The starting design is a nanobody against the C-terminal part of TonB from Chitinophaga. This review rests on computation: its structures and binding effects are predicted, and none has been measured.

Target sequence: MNVFTQVDHMPEYPGGKAALAKFLVKNFRYPEQEQFQATFFCRFVIDTTGKVIAAGILNKSLAEWSPAERALVNAVTKMPKWKPGSCAGKVVPVLFVLPLRL

Starting nanobody: QVQLQESGGGLVQAGGSLRLSCAASGSTLSDKLTGWYRQAPGKQRELVAVIYSDYTPYADSVKGRFTISRDNAKNTVYLQMDSLRPEDTAVYYCNARDVLSVDGDYWGQGTQVTVSS

Residues are numbered sequentially along each chain, without an antibody numbering scheme.

The nanobody sits across a helix and a strand of the target. Its CDR2 residues Tyr52 and Tyr55 cover the helix between Ala21 and Lys26, while Leu33 in CDR1 reaches the target's Val25 and Leu102. CDR3 spans both elements, setting Val99 and Leu100 against the helix and making backbone hydrogen bonds to the strand at the target's Arg101. Framework residues Tyr37 and Leu47 rest on the target's Phe36 and Tyr30.

Each round mutates the template, meaning the best design so far, and is compared with it. All mutations are in the binder.

## Round 1: P57K

P57K in CDR2 is predicted to be harmless, with no real change either way. Proline only grazes the target's Tyr30, whereas lysine hydrogen-bonds to the backbone of the target's Phe28. An exposed bond competes with water, which may be why it adds so little here. The template keeps proline.

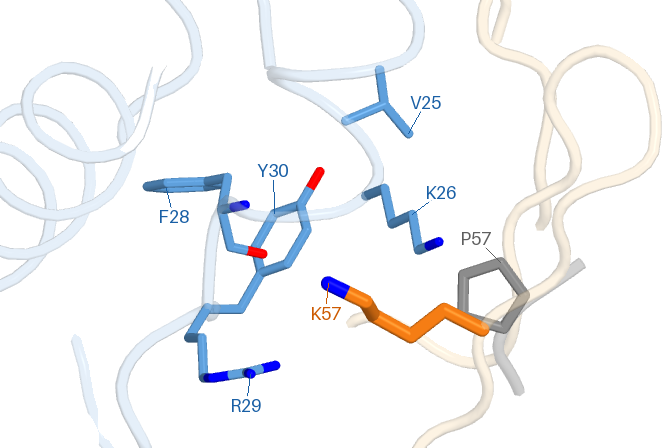
P57K near target Val25, Lys26, Phe28, Arg29 and Tyr30, with the old side chain gray, the new one orange and the target's residues blue. Dashes in these pictures mark polar contacts in a single prediction; a bond that most other predictions lack is treated as absent in the text.

## Round 2: V99T

V99T in CDR3 is predicted to be very harmful and is dropped. Valine lies against the target's Ala21 and Val25 while its backbone pairs with the target's Arg101. With threonine, no reliable pose emerges. The two side chains are nearly the same shape, so the likely problem is a hydroxyl in a hydrophobic spot.

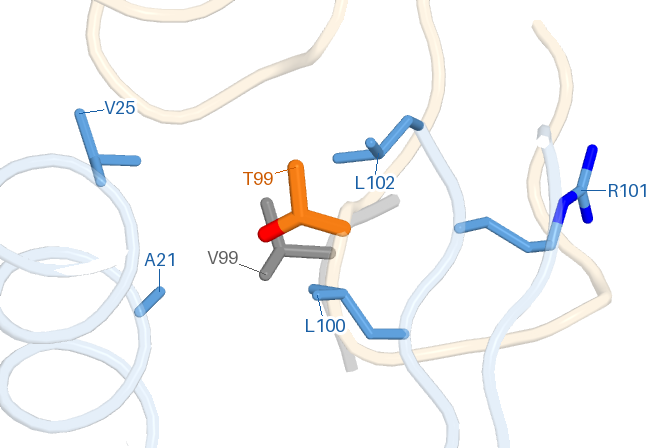
V99T among target Ala21, Val25, Leu100, Arg101 and Leu102.

## Round 3: D105W

The CDR3 mutation D105W is predicted to be highly harmful, so the template stands. Aspartate rests against the target's Arg101, a natural partner for a small polar group. The tryptophan variant cannot be placed with confidence, perhaps because its large ring crowds that arginine.

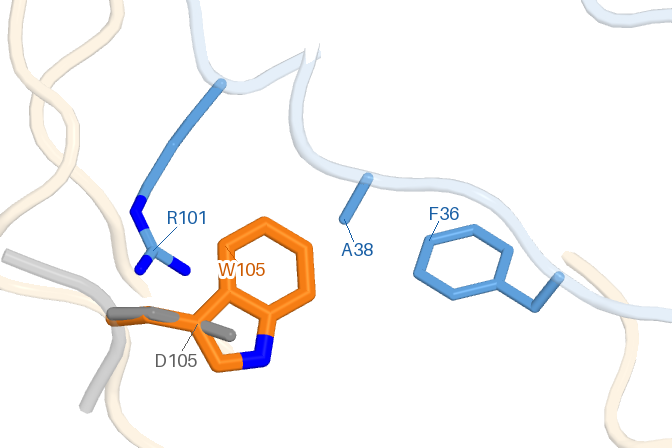
D105W beside target Phe36, Ala38 and Arg101.

## Round 4: L33F

L33F in CDR1 is predicted to be severely harmful and is discarded. Leucine fits against the target's Val25 and Leu102, and the modelled complex becomes uncertain without it. Phenylalanine is also hydrophobic, which suggests that size and shape matter here.

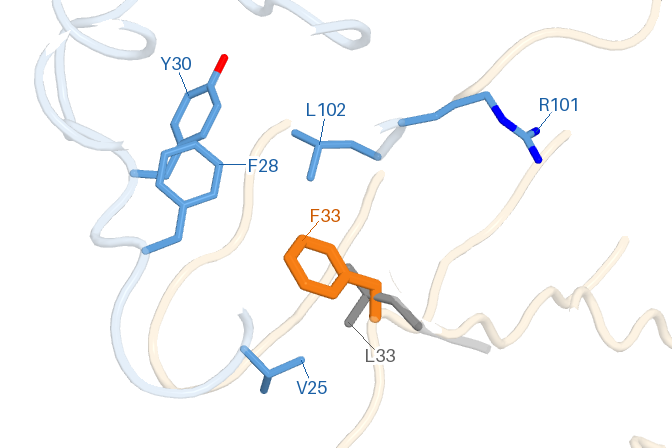
L33F with target Val25, Phe28, Tyr30, Arg101 and Leu102.

## Round 5: R97Y, V99Y, L100M, D103Y

Together, R97Y, V99Y, L100M and D103Y are predicted to be very harmful, and none is kept. This rewrite of CDR3 replaces the binder's Arg97, which hydrogen-bonds to the backbone of the target's Leu102, along with both helix-facing residues and the peripheral Asp103. No dependable pose results. Tyrosine may be too large for valine's place at 99, but any of the four could contribute.

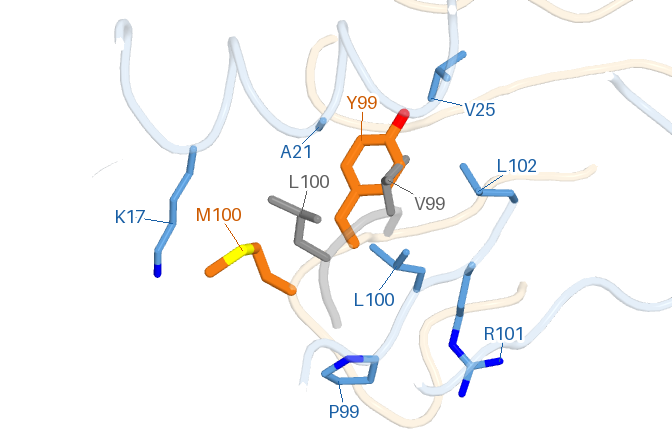
V99Y and L100M laid onto the template's pose, near target Lys17, Ala21, Val25 and Pro99 to Leu102.

## Round 6: L33G, Y52F, D54S, Y55R

The combination of L33G, Y52F, D54S and Y55R is predicted to be strongly harmful and is set aside. The binder's Leu33, Tyr52 and Tyr55 all touch the target's Val25, while Asp54 only brushes its Lys22. The variant has no convincing pose. Glycine removes a hydrophobic side chain and arginine brings positive charge toward the target's Lys26, both plausible but unseparated causes.

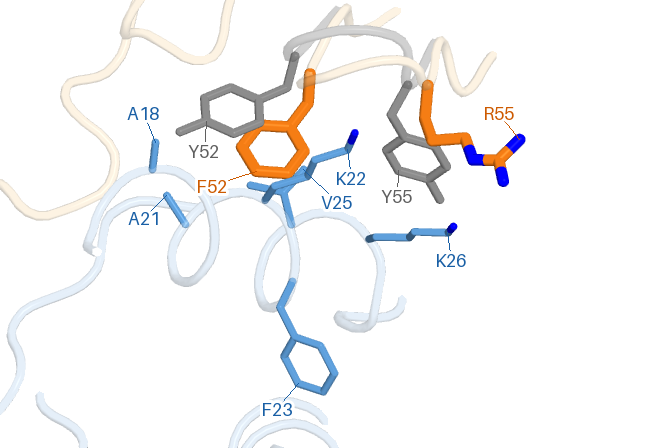
Y52F and Y55R laid onto the template's pose, beside target Ala18, Ala21, Lys22, Val25 and Lys26.

## Round 7: V99S, L100V, G104A

V99S, L100V and G104A are jointly predicted to be very harmful, leaving the template unchanged. Two mutations shrink the CDR3 side chains that meet the target's Ala21, and the third alters a glycine at the fringe of its Arg101. The binder's placement becomes unreliable. Serine is a reasonable suspect because it puts a hydroxyl at 99, as threonine does.

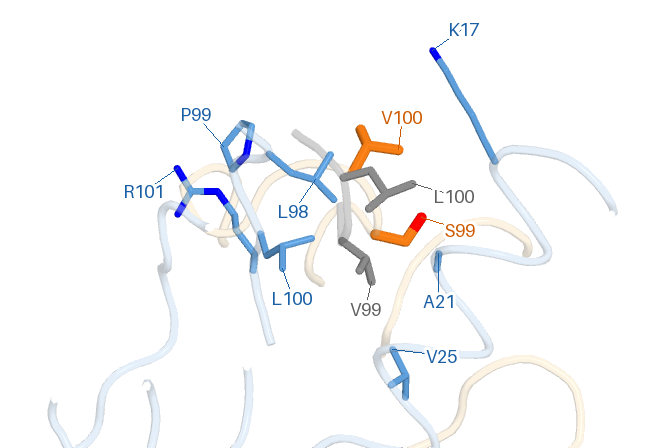
L100V and V99S laid onto the template's pose, near target Lys17, Ala21, Val25 and Leu98 to Arg101.

## Round 8: S101V

S101V in CDR3 is predicted to be harmful and is not adopted. Both serine and valine only skim the target's Pro99 and Arg101. The binder's Val99 loses contact with the target's Val25, hinting at a shifted loop, but the contacts give no clear explanation.

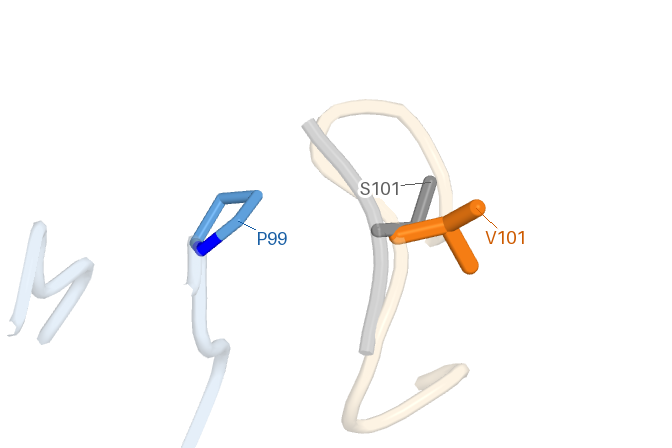
S101V next to target Pro99.

## Round 9: L100V

On its own, L100V is predicted to be harmful, so leucine stays. Leucine reaches the target's Lys17, Leu20, Ala21 and Leu98, and the shorter valine loses Lys17. A new backbone hydrogen bond from the binder's Ser101 to the target's Pro99 does not compensate. Valine probably underfills this pocket between helix and strand.

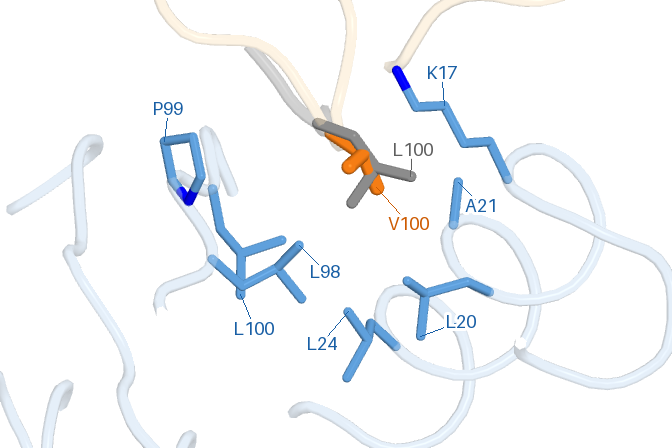
L100V among target Lys17, Leu20, Ala21, Leu24 and Leu98 to Leu100.

## Round 10: Y52I, Y55F, L100Y

As a set, Y52I, Y55F and L100Y are predicted to be severely harmful and are dropped. The original residues cover the target's helix from Lys17 to Lys26, and their replacements yield no trustworthy pose. Losing the flat ring at 52 or burying a hydroxyl at 100 could each be responsible.

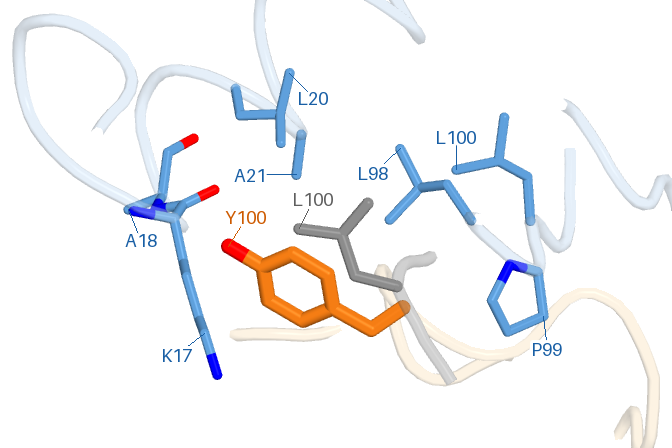
L100Y laid onto the template's pose, near target Lys17, Leu20, Ala21 and Leu98 to Leu100.

## Round 11: D54E

D54E in CDR2 is predicted to be harmless but no improvement, and aspartate remains. Aspartate lightly touches the target's Lys22, while glutamate finds no steady partner. The binder's Tyr55 and Val102 gain contact with the target's Lys22 and Phe41 respectively, and its Tyr55 and Val99 let go of Val25. These shifts appear to cancel out.

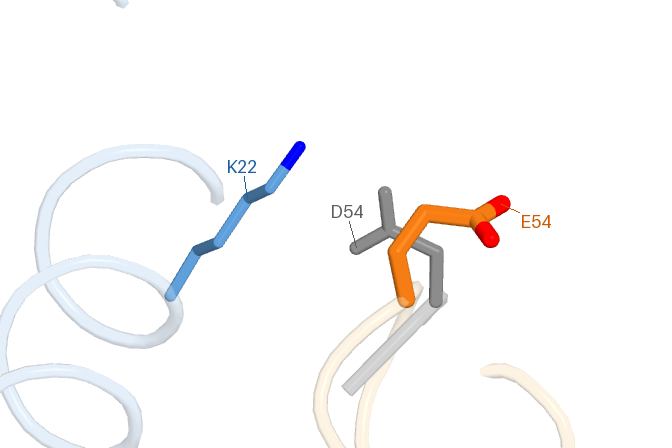
D54E beside target Lys22.

## Round 12: Y52F, L100F, G104L

Y52F, L100F and G104L together are predicted to be helpful, and the variant becomes the template. The binder's Phe52 still covers the target's Ala21, Lys22 and Val25, so the tyrosine hydroxyl seems dispensable. Its Phe100 keeps leucine's partners and also reaches the target's Leu100, while its Leu104 makes no lasting contact.

Elsewhere, the binder's Val102 gains the target's Phe41 but loses a hydrogen bond to Arg101. The binder's Val99 and Asp105 also stop packing against the target's Val25 and Arg101 respectively. A better-filled pocket at 100 is the likeliest source of the gain, though it is not tested alone.

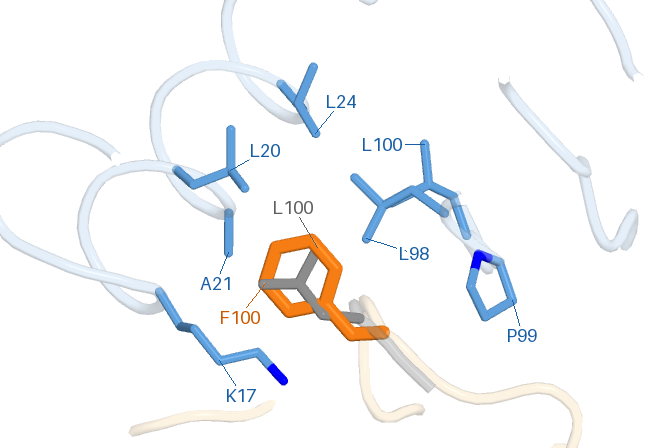
L100F among target Lys17, Leu20, Ala21, Leu24 and Leu98 to Leu100.

## Round 13: Y55V

Y55V in CDR2 is predicted to be helpful and is carried forward. Valine retains tyrosine's contacts with the target's Val25 and Lys26 and adds Lys22. The binder's Arg45 now meets the target's Phe36, its Pro57 meets Val25, and its Asp103 makes a backbone hydrogen bond with Arg101. Such widespread gains suggest that the smaller side chain lets the nanobody settle closer.

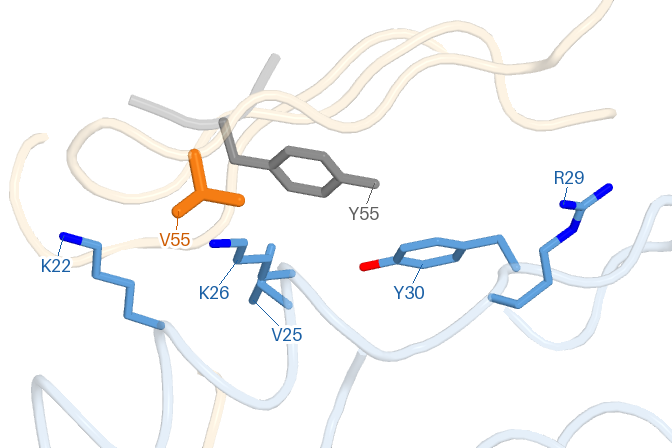
Y55V with target Lys22, Val25, Lys26, Arg29 and Tyr30.

## Round 14: S53E, P57K, D98S, D105N

The group S53E, P57K, D98S and D105N is predicted to be helpful and forms the new template. Where proline rests on the target's Val25, lysine hydrogen-bonds to the backbone of Val25, Lys26 and Phe28 and lies against Tyr30. Its amine is well suited to the free carbonyls at a helix end. It may do more here than in round 1 because its surroundings have changed, but the credit belongs to the group.

The binder's Glu53 and Ser98 remain peripheral. Its Asn105 packs against the target's Arg101, giving up the salt bridge that aspartate makes in the previous template. The binder's Phe100 gains the target's Leu24, its Val102 trades Phe41 for Thr39 and Leu100 on the target, and its Asp103 loses the bond to Arg101.

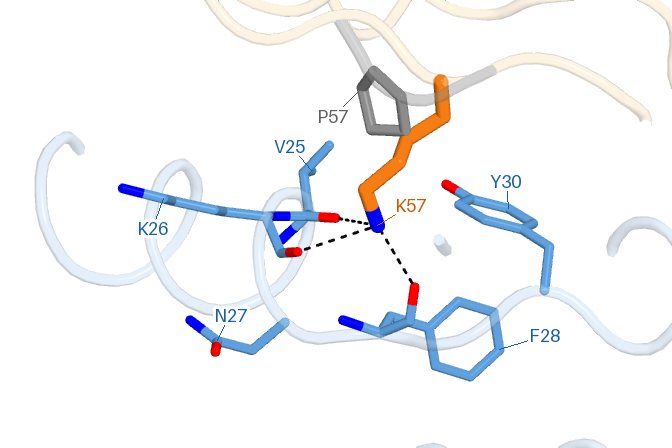
P57K near target Val25 to Phe28 and Tyr30.

## Round 15: L33A, D54Y

Paired, L33A and D54Y are predicted to be very harmful, and neither is retained. Alanine shortens the side chain that meets the target's Val25 and Leu102. Tyrosine removes the salt bridge that the binder's Asp54 now forms with the target's Lys22. Either loss could explain why no credible pose remains.

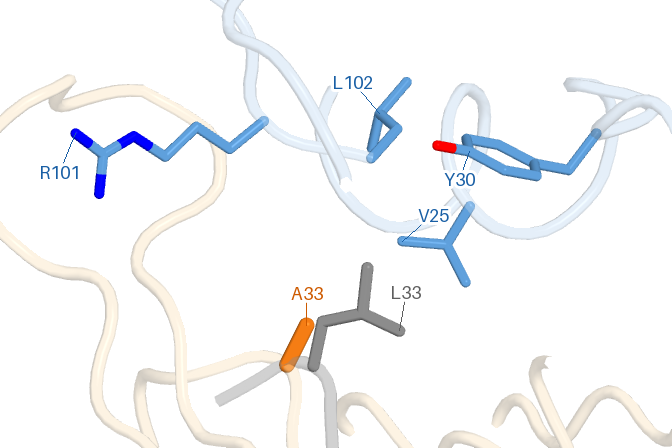
L33A with target Val25, Tyr30, Arg101 and Leu102.

## Round 16: R97Y, V102L

R97Y with V102L, both in CDR3, is predicted to be helpful, and both enter the template. Tyrosine preserves arginine's hydrogen bond to the backbone of the target's Leu102 and its contact with Arg101, and adds packing against Gln37 and Leu102. It also removes a positive charge beside the target's Arg101, which may contribute.

The binder's Leu102 keeps valine's hold on the strand from Pro99 to Arg101 but loses the target's Thr39. The binder's Asn95 gains a hydrogen bond to the target's Gln37. Meanwhile, its Leu33 leaves the target's Leu102, and its Leu47 and Val50 leave Tyr30. R97Y also appears in round 5, a reminder that a harmful set does not condemn each member.

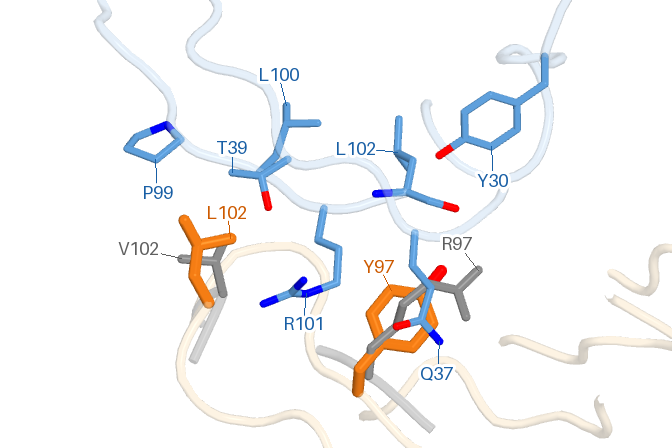
V102L and R97Y with target Tyr30, Gln37, Thr39 and Pro99 to Leu102.

## Round 17: L33F, Y97P

L33F combined with Y97P is predicted to be highly harmful, so the template holds. Phenylalanine again replaces the leucine on the target's Val25. Proline cannot reproduce tyrosine's reach to the target's Gln37, Arg101 and Leu102, and it constrains the backbone. No firm pose is found, and round 4 suggests that L33F alone could account for that.

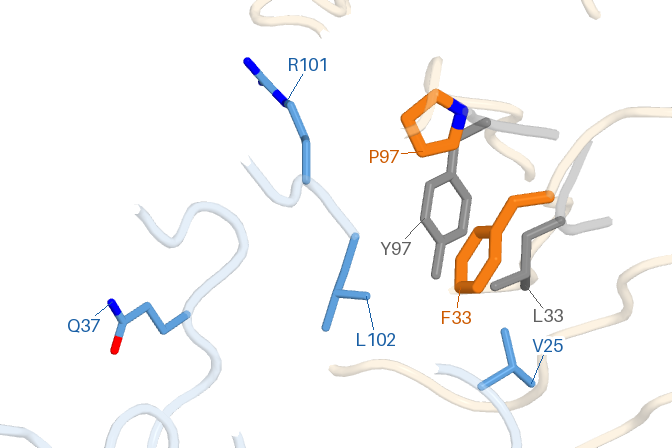
Y97P and L33F near target Val25, Gln37, Arg101 and Leu102.

## Round 18: L33V, F52P, F100Y

Taken together, L33V, F52P and F100Y are predicted to be very harmful and are discarded. The first two reduce the binder's cover over the target's Val25. The third adds a hydroxyl to a pocket lined by the target's Leu20, Leu24, Leu98 and Leu100. The pose is again unresolved, and the individual costs are unknown.

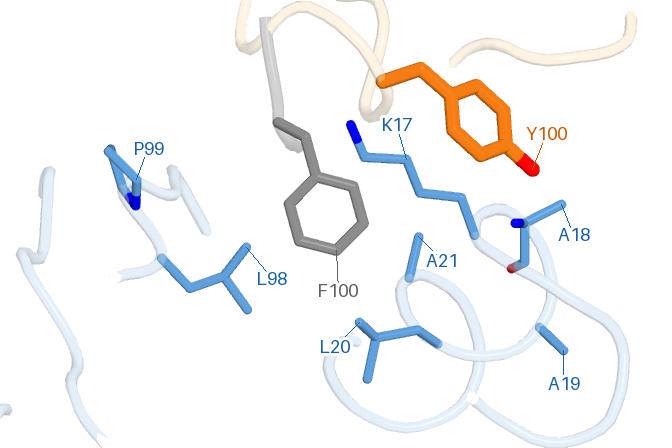
F100Y laid onto the template's pose, near target Lys17 to Ala21, Leu98 and Pro99.

## What the target wants

The best design is the template from round 16. It carries Y52F, S53E, Y55V, P57K, R97Y, D98S, L100F, V102L, G104L and D105N, has a confidently modelled interface, and is predicted to bind far better than the starting design.

Final nanobody: QVQLQESGGGLVQAGGSLRLSCAASGSTLSDKLTGWYRQAPGKQRELVAVIFEDVTKYADSVKGRFTISRDNAKNTVYLQMDSLRPEDTAVYYCNAYSVFSLDLNYWGQGTQVTVSS

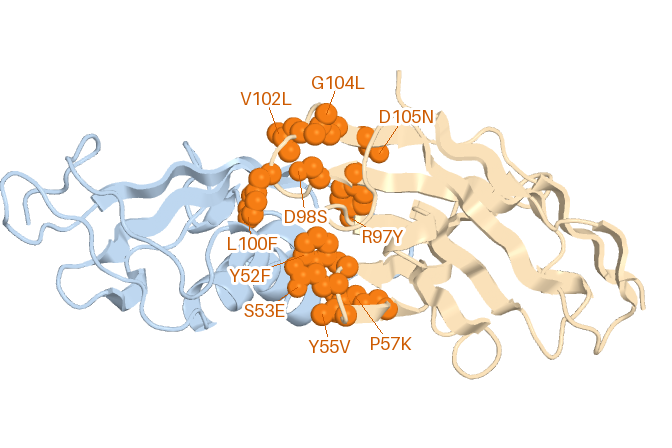
The final complex, with the target pale blue, the binder pale orange and the side chains that differ from the start as orange spheres.

The predictions favor closely fitted hydrophobic side chains on the target's helix. On the binder, that means Leu33 against Val25, Phe52 across Ala21, Lys22 and Val25, and a compact Val55 between Lys22 and Lys26. In CDR3, they favor Val99 against the target's Ala21 and Phe100 in the leucine-lined pocket between helix and strand.

Along the strand, the favored design keeps backbone hydrogen bonds from binder positions 99 and 102 to the target's Arg101, with Tyr97 bonding to the backbone of the target's Leu102. Polar residues suit the rim: the binder's Asp54 pairs with Lys22, its Lys57 meets the backbone at the helix end, and its Tyr37, Asn95 and Asn105 hydrogen-bond to Gln37. Of the mutations retained, only Y55V is tested alone in the template it improves.

The single mutations argue against threonine at binder position 99, phenylalanine at 33, tryptophan at 105, and valine at 100 or 101. Every variant that replaces the binder's Leu33 or Val99, or places tyrosine at 100, is predicted to be very harmful, although most carry other mutations too.